Designing a minibinder for a DUF6362 domain-containing protein

A tryptophan, with its broad aromatic ring, sits on one helix of the site on this target, a DUF6362 domain-containing protein from Rhodobacterales. Methionines, leucines and several charged residues share the surface. Every structure here, and every gain, loss or draw, is estimated by computation rather than measured.

Target sequence: MADNWTRAMVADRLDLAADVMRAMPPVRPQGYVSAWPEYLSTFADQVGQEPRMKKPLPSPRMITQADEAMLWLRWVDKDIGQILWARANRKPWKRITWHHGISRATANRRHDYGLAVIVWKLNGRTVPRKRSMAYVIGQTV

Starting binder, 66 residues in three helices: MEEEERLEAAIAYLKYLHMRLWAILLDPSSGGLGDAIRRAVEELIQKIERMLRYLEEERRRRRRRQ

The two are predicted to dock like this:
Amino acid sequence: MADNWTRAMVADRLDLAADVMRAMPPVRPQGYVSAWPEYLSTFADQVGQEPRMKKPLPSPRMITQADEAMLWLRWVDKDIGQILWARANRKPWKRITWHHGISRATANRRHDYGLAVIVWKLNGRTVPRKRSMAYVIGQTV
Amino acid sequence: MEEEERLEAAIAYLKYLHMRLWAILLDPSSGGLGDAIRRAVEELIQKIERMLRYLEEERRRRRRRQ
């Protein structure tokens, strides 16, 4: 039936999105749209082409899951989305706290809240506007 | 077939571009972008989303006829 999303599952999908972006080849613009099909052929040849070095290139399914996970970040406030994305890219907390001008405790709380908001939305619930972050987090696993 | 594979590749590539543009806006230093650059990125995202809707509809039509 429907999955029961958890905060860890959401975090794992955001980690996947970051990994997909690191594994993909660089974008090479071709000047204008008419060159687009030729560029796509080159791109397709690279995607999933060789596992030989360290990691295989992402499949189209993995790219779709990664893109969907990044869209979840539209559901949270911009600064919280930035914290979530920075952690998915494994940025140390020291860099995040310095950039946002907040304490480690506040950064952790906002991170957990961002994951919880996404969990609420994925489980088909509406996030209450007049409830504390602690309440929203506590209603998720 | 070869046309179905090209459609899937186009969709995958557009999703990848979408992710890269979105990551620019998610960069903590994005507040330092000029308004014109930020707006251009947002417009590209919107164009890609329209293209994806069109291509995904086309994919659904082809699968329905199978």
């Amino acid at each position: 039936m429907a999955d029961n999303w958890t905060r860890a599952m959401v975090a794992d999908r955001l980690d996947l999105a970051a990994d997909v972006m690191r594994a993909m080849p660089p974008v090479r613009p071709q000047g204008y749209v008419s060159a687009w099909p030729e560029y796509l052929s080159t791109f397709a040849d690279q995607v999933g082409q060789e596992p030989r070095m360290k990691k295989p290139l992402p499949s189209p399914r993995m790219i779709t899951q990664a893109d969907e996970a990044m869209l979840w970040l539209r559901w949270v406030d911009k600064d919280i989305g930035q914290i979530l994305w920075a952690r998915a890219n494994r940025k140390p907390w020291k860099r995040i706290t310095w950039h946002h001008g907040i304490s480690r405790a506040t950064a952790n709380r906002r991170h957990d809240y961002g994951l919880a908001v996404i969990v609420w939305k994925l489980n088909g619930r509406t996030v209450p506007r007049k409830r504390s972050m602690a309440y929203v987090i506590g209603q998720t696993v | 077939m070869e046309e179905e594979e090209r459609l899937e590749a186009a969709i995958a590539y557009l999703k990848y571009l979408h992710m890269r543009l979105w990551a620019i806006l998610l960069d903590p230093s994005s507040g330092g972008l000029g308004d014109a650059i930020r707006r251009a990125v947002e417009e590209l995202i919107q164009k890609i989303e329209r293209m994806l809707r069109y291509l995904e509809e086309e994919r659904r039509r082809r699968r329905r006829r199978q």

Each trial mutates the working design, the best binder so far, and is compared with it. Mutations are discarded unless said to be kept.

1. Binder L25 only grazes target Q82, while binder E49 forms a salt bridge with target R74. Do L25P and E49S together make a better binder? No, a worse one is predicted. P25 makes a backbone hydrogen bond to Q82, but S49 has no lasting contact. Proline may strain the first helix, and serine cannot replace the charge pair, so either could be responsible.

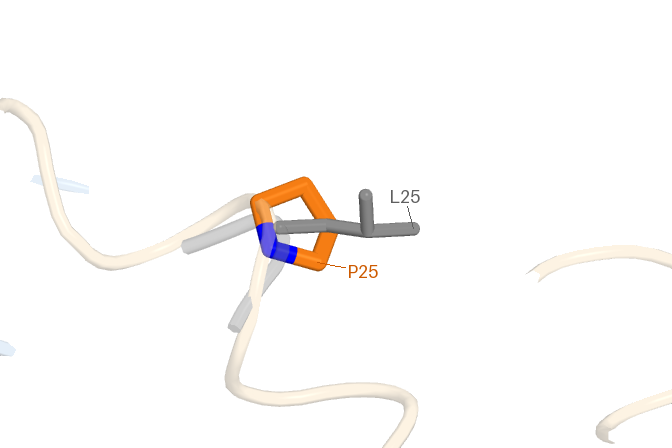
Close-up of L25P, with the old side chain gray and the new one orange; target residues, blue in these views, are too distant to appear here. In every panel, a dashed line is a polar contact in that particular model; only those that persist from model to model count as bonds in the text.

2. Binder Y13 lies against target W36, Y39 and F43, and E49 pairs with target R74. Is the Y13K, E49D variant predicted to bind more strongly? No, it appears to bind more weakly. Neither new residue holds the target, and contacts with target V27 and A17 lapse. Lysine may suit the aromatic patch poorly, and aspartate may be too short for R74, but the effects cannot be separated.

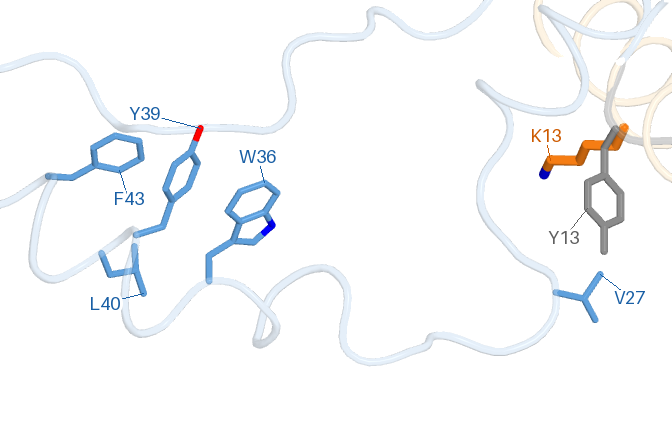
Y13K with target V27, W36, Y39, L40 and F43.

3. Binder L44, on the third helix, has no consistent target contact. Would you expect L44A to loosen the hold? No, the predicted hold is about the same. Alanine also stays clear, so there was probably little to lose. Elsewhere, binder A9 meets target A44.

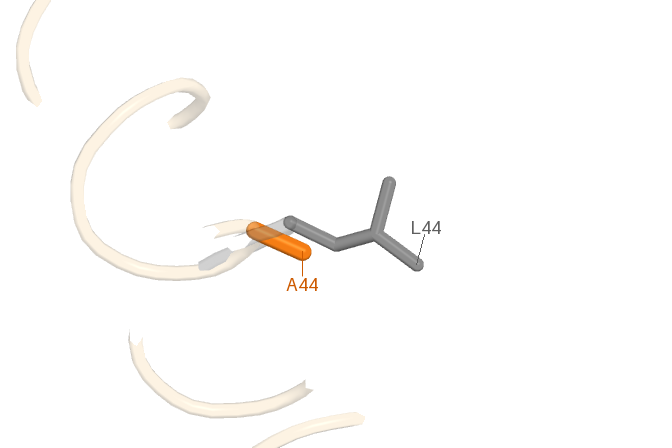
L44A, with no target residue near enough to draw.

4. Binder L26 rests against target L73 and W85, and the loop residue D27 brushes target Q82. Is combining L26R with D27E harmful or helpful? Harmful, by prediction. R26 keeps both contacts and hydrogen-bonds to the backbone of target M70, while E27 makes a backbone hydrogen bond to Q82. Placing a charge among nonpolar side chains may cost more than these bonds repay, though D27E could contribute.

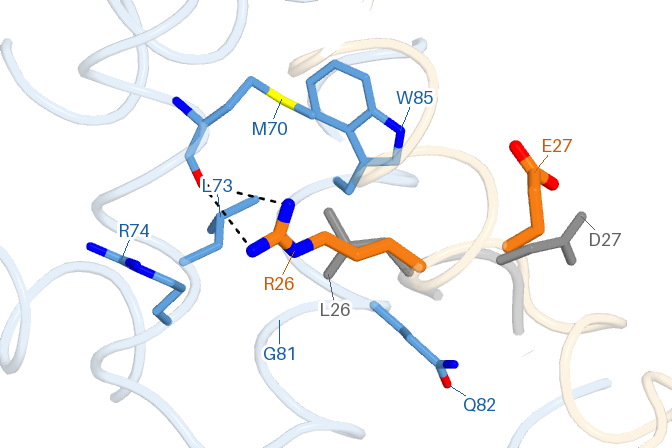
L26R and D27E with target M70, L73, R74, G81, Q82 and W85.

5. Binder R20 touches target M21 and V27, and S30 skims target Q82. Does R20N with S30E improve the binder? No, it is predicted to be no different. N20 retains M21, E30 makes no stable contact, and binder positions 17 and 20 both lose V27. That contact seems dispensable here, unless the mutations offset each other.

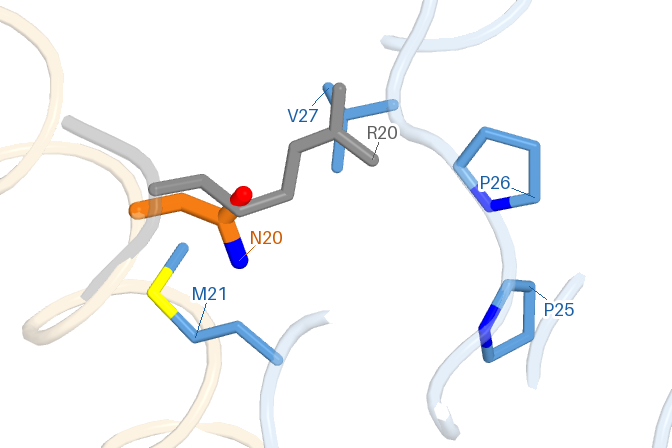
R20N with target M21, P25, P26 and V27.

6. Binder M19 nestles among target A17, V20, M21, A66, D67 and M70. Is the M19L variant predicted to bind more strongly? No, it appears weaker. Leucine loses A17 and D67, although binder L26 picks up M70. Both side chains are hydrophobic, so shape is the likely issue: long, flexible methionine reaches parts of the pocket that branched leucine misses.

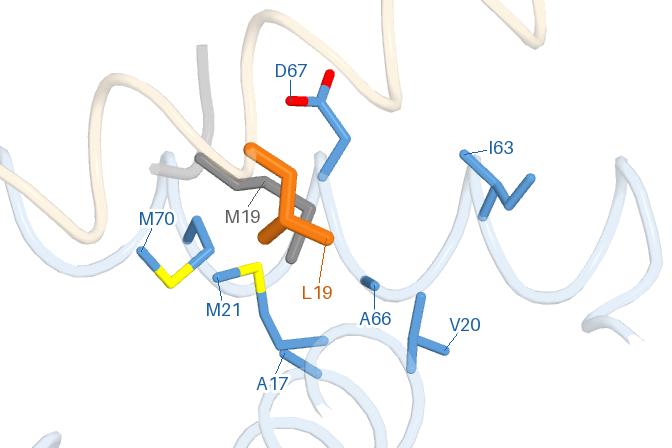
M19L with target A17, V20, M21, I63, A66, D67 and M70.

7. Binder P28, on the second helix, touches target H99. Would you expect P28F to loosen the hold? No, the modelled hold tightens, and P28F is kept. F28 makes a backbone hydrogen bond to target K78. Binder L26 trades target L73 for packing and a backbone hydrogen bond with target Q82, and the salt bridge from binder E49 to target R74 disappears. Removing proline's constraint may let this stretch settle more closely against the target.

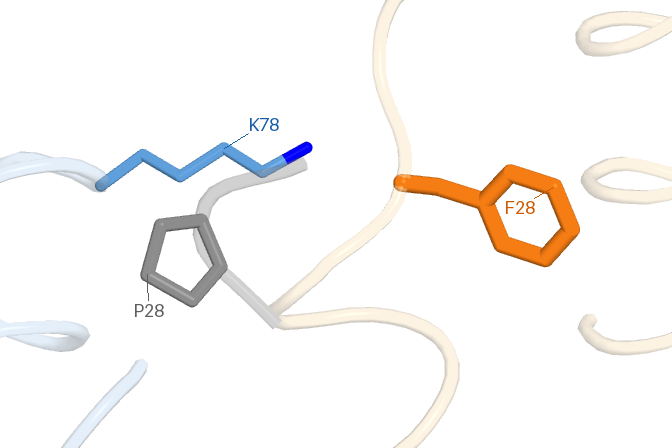
P28F with target K78, the old binder overlaid on the new pose.

8. Binder W22 leans on target L71 and R74. Is W22I harmful or helpful? Helpful, the prediction suggests, and it joins the working design. Isoleucine retains both partners and adds target M70. The binder shifts, bringing its L7 and A10 to target Y32 and its Y13 to target P26. A compact hydrophobic side chain probably seats the helix better than the bulky ring does.

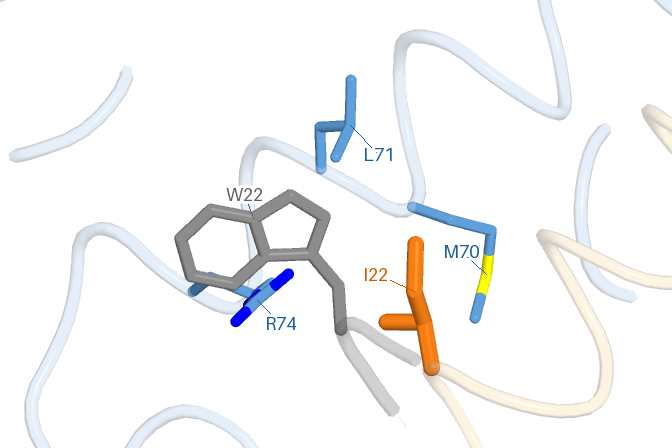
W22I with target M70, L71 and R74.

9. Binder L26 now sits against target G81, Q82 and W85, with a backbone hydrogen bond to Q82. Does L26D make a better binder? No, a far worse one is predicted. Only that hydrogen bond survives at this position, and the binder moves, giving up target Y32 and P26 while meeting L40, P25 and V27. As with arginine in trial 4, a charge seems ill suited to the surface beside W85, and short aspartate also forfeits the packing.

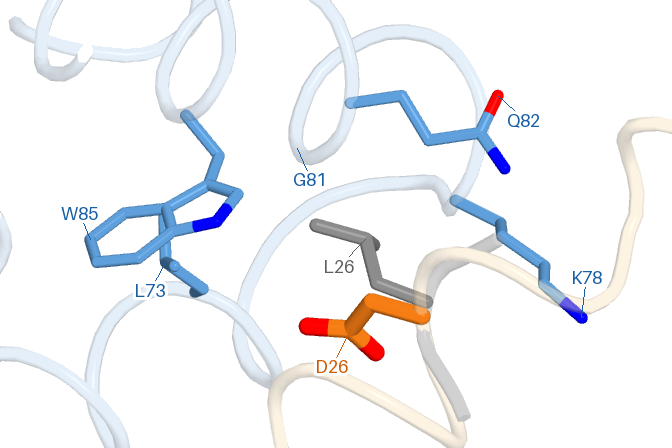
L26D with target L73, K78, G81, Q82 and W85.

10. Binder Q46, on the third helix, makes no regular target contact. Is the Q46A variant predicted to bind more strongly? No, it appears comparable. Alanine likewise stays out of the interface, which probably explains the result. Among minor rearrangements, binder L26 swaps its packing against target Q82 for L73.

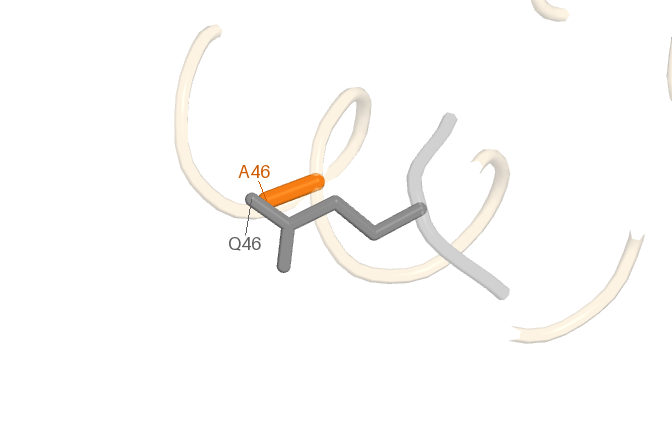
Q46A, with no target residue within drawing range.

11. In the current pose, binder L44 touches target Y39 and F43. Would you expect L44A to loosen the hold now? No, the computed hold is essentially unchanged. Alanine loses both partners, and contacts with target Y32 and P26 fade, while binder Y16 hydrogen-bonds to the backbone of target P25. These outlying contacts seem to contribute little.

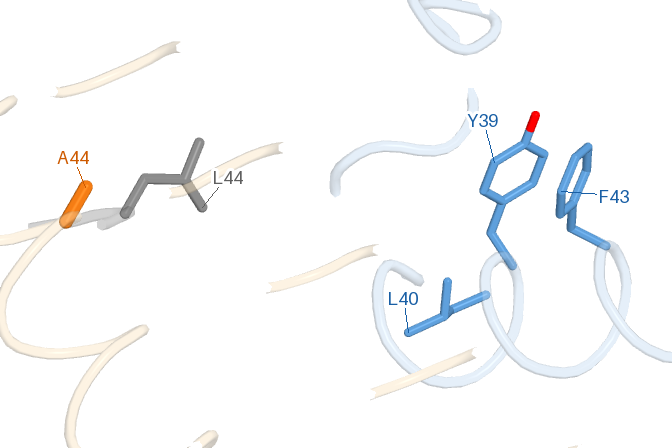
L44A with target Y39, L40 and F43.

12. Binder Y16 lies against target M24 and P26, while H18 hydrogen-bonds to target D67 and touches both it and L71. Is Y16L with H18R harmful or helpful? Helpful, as modelled, and both are kept. L16 fits against target M24 and I63, and R18 forms a salt bridge with D67 while retaining L71. Farther along, binder L26 regains target L73, and D27 and F28 engage target Q82, with F28 losing its bond to K78. Better hydrophobic fit and charge pairing are both plausible, and neither mutation can take sole credit.

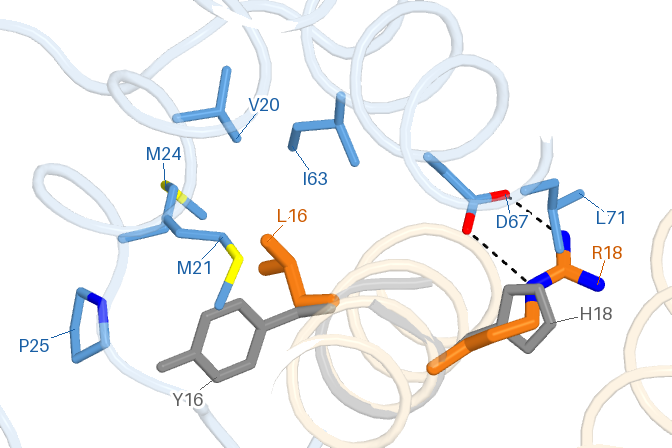
Y16L and H18R with target V20, M21, M24, P25, I63, D67 and L71.

13. Binder R20 now rests on target M21. Does R20A make a better binder? No, the prediction is for a worse one. Alanine only skims target M21 and V27, and the pose shifts. Binder A23 loses M21, and hydrogen bonds to target Q82 and K78 break, although binder E49 recovers target R74. Since asparagine kept M21 and was tolerated in trial 5's pair, reach may matter more than charge here.

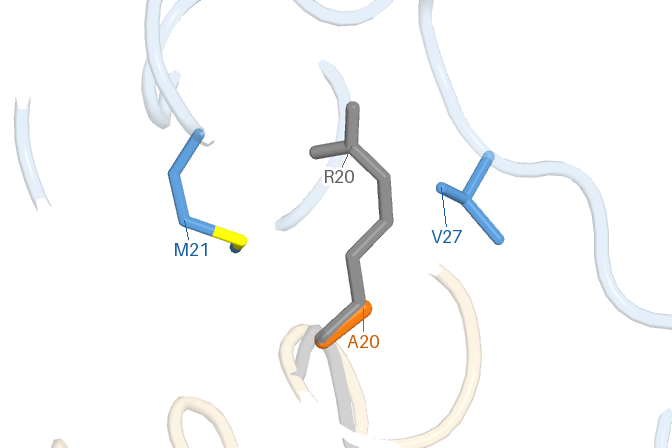
R20A with target M21 and V27, the old binder overlaid on the new pose.

14. Binder Y13 now has only glancing contact with target V27 and L40. Is the Y13S variant predicted to bind more strongly? No, it appears comparable. Serine touches target P29, while binder L17 and I24 meet target W36 and F43, respectively. Having left the aromatic patch it occupied in trial 2, the tyrosine probably has little to give up.

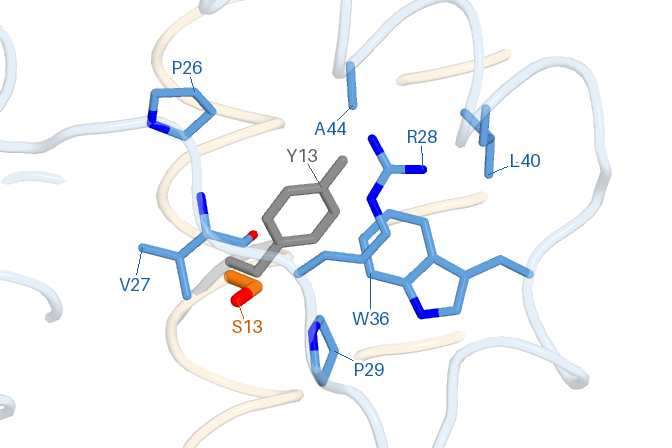
Y13S with target P26, V27, R28, P29, W36, L40 and A44.

15. Binder A12 just brushes target I63. Would you expect A12D to loosen the hold? No, the predicted hold stays much the same. Aspartate touches target P60 and I63 without forming a salt bridge. Its charge may remain exposed to water at the rim, costing and gaining little.

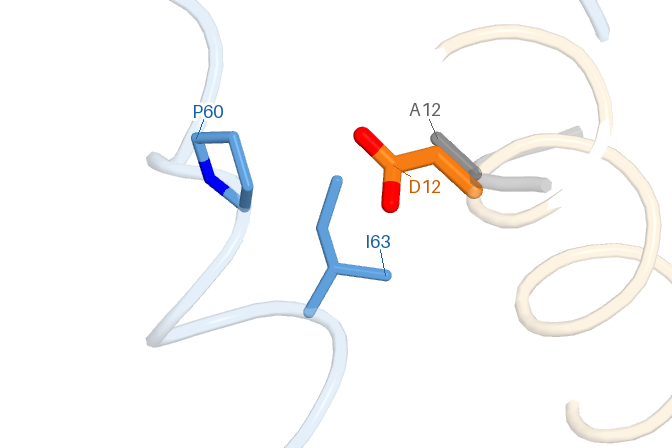
A12D with target P60 and I63.

16. Binder L21 has no persistent target contact, and I45 lies against target R74. Is L21Y with I45A harmful or helpful? Harmful, according to the prediction. Y21 scarcely reaches target W36, and A45 loses R74. The binder shifts, dropping hydrogen bonds to target K78 and Q82 as its E49 pairs with R74 again. Lost packing or a disturbed helix bundle could be responsible, and neither mutation is tested alone.

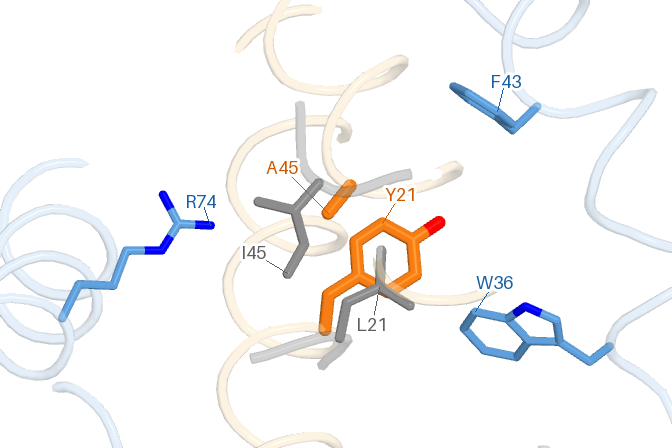
L21Y and I45A with target W36, F43 and R74.

17. Binder R38 sits near target K78, another positive charge. Does R38K make a better binder? No, a worse one is predicted. Lysine makes no lasting contact, binder D27 and F28 lose target Q82, and F28 also loses target A86. Moving away from a like charge might be expected to help, so the local contacts do not explain this result.

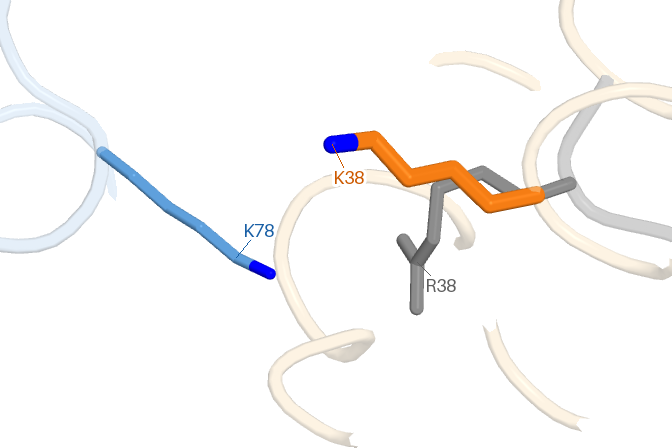
R38K with target K78.

18. Binder L44 is once more out of regular contact with the target. Is the L44A variant predicted to bind more strongly in this setting? No, it again appears comparable. Alanine adds no contact, supporting the view that this leucine matters little to the interface.

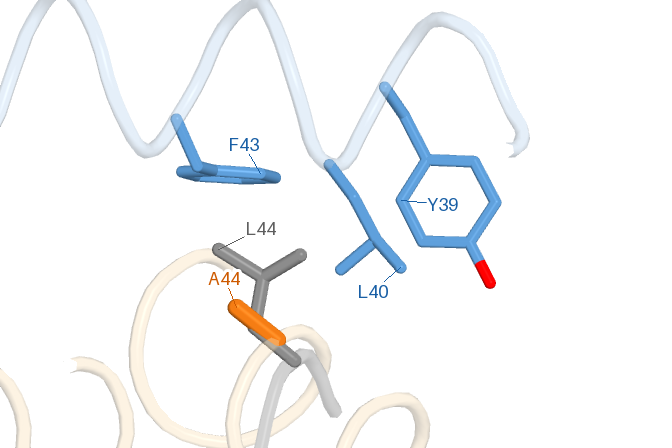
L44A with target Y39, L40 and F43.

19. Binder L7, early in the first helix, no longer holds target Y32. Would you expect L7I to loosen the hold? No, the modelled hold is about the same. Isoleucine makes no stable contact either, so a swap between similar side chains probably goes unnoticed.

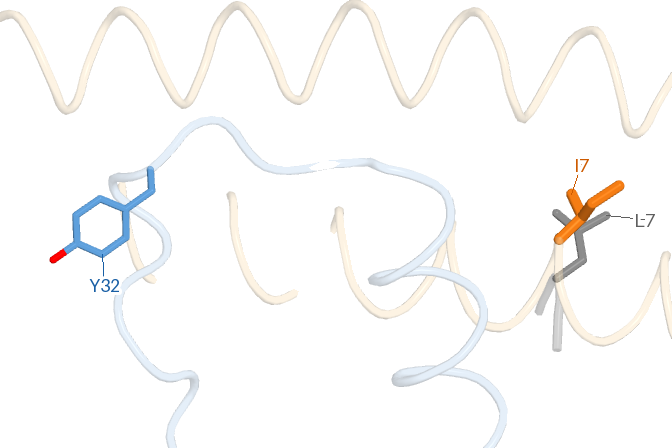
L7I with target Y32.

The best design overall comes from trial 12 and carries Y16L, H18R, W22I and P28F. It is predicted to be far better than the start, with a confidently modelled interface.

Final binder: MEEEERLEAAIAYLKLLRMRLIAILLDFSSGGLGDAIRRAVEELIQKIERMLRYLEEERRRRRRRQ

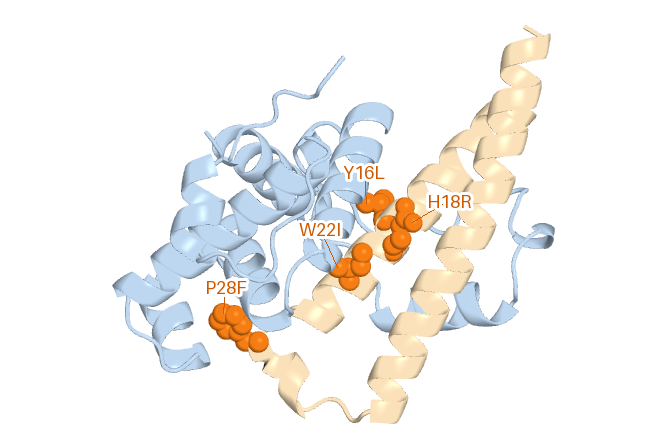
The final complex, with the target pale blue, the binder pale orange and side chains that differ from the start shown as orange spheres.

The predictions favor a first helix with well-fitted hydrophobic side chains: methionine at 19 in the pocket around target V20, M21 and M70, isoleucine at 22 against target M70, L71 and R74, and leucine at 26 beside target W85. Position 20 seems to need enough length to reach target M21. Leucine at 16 and arginine at 18, favored as a pair, meet target M24 and I63 and form a salt bridge with target D67, while binder K15 hydrogen-bonds to target T64.

Beyond that helix, the predictions favor phenylalanine over proline at 28, where it finally lies against target Q82, A86, K91, I96 and H99. Binder L26, D27 and S30 hydrogen-bond to target Q82, S30 also bonds to target K78, and binder E42 and I45 engage target R74.

The predictions argue against a charge at 26, especially aspartate, and against leucine at 19, alanine at 20 and lysine at 38. The mutations tried at 7, 12, 44 and 46 make little predicted difference, as does serine at 13 in the final pose.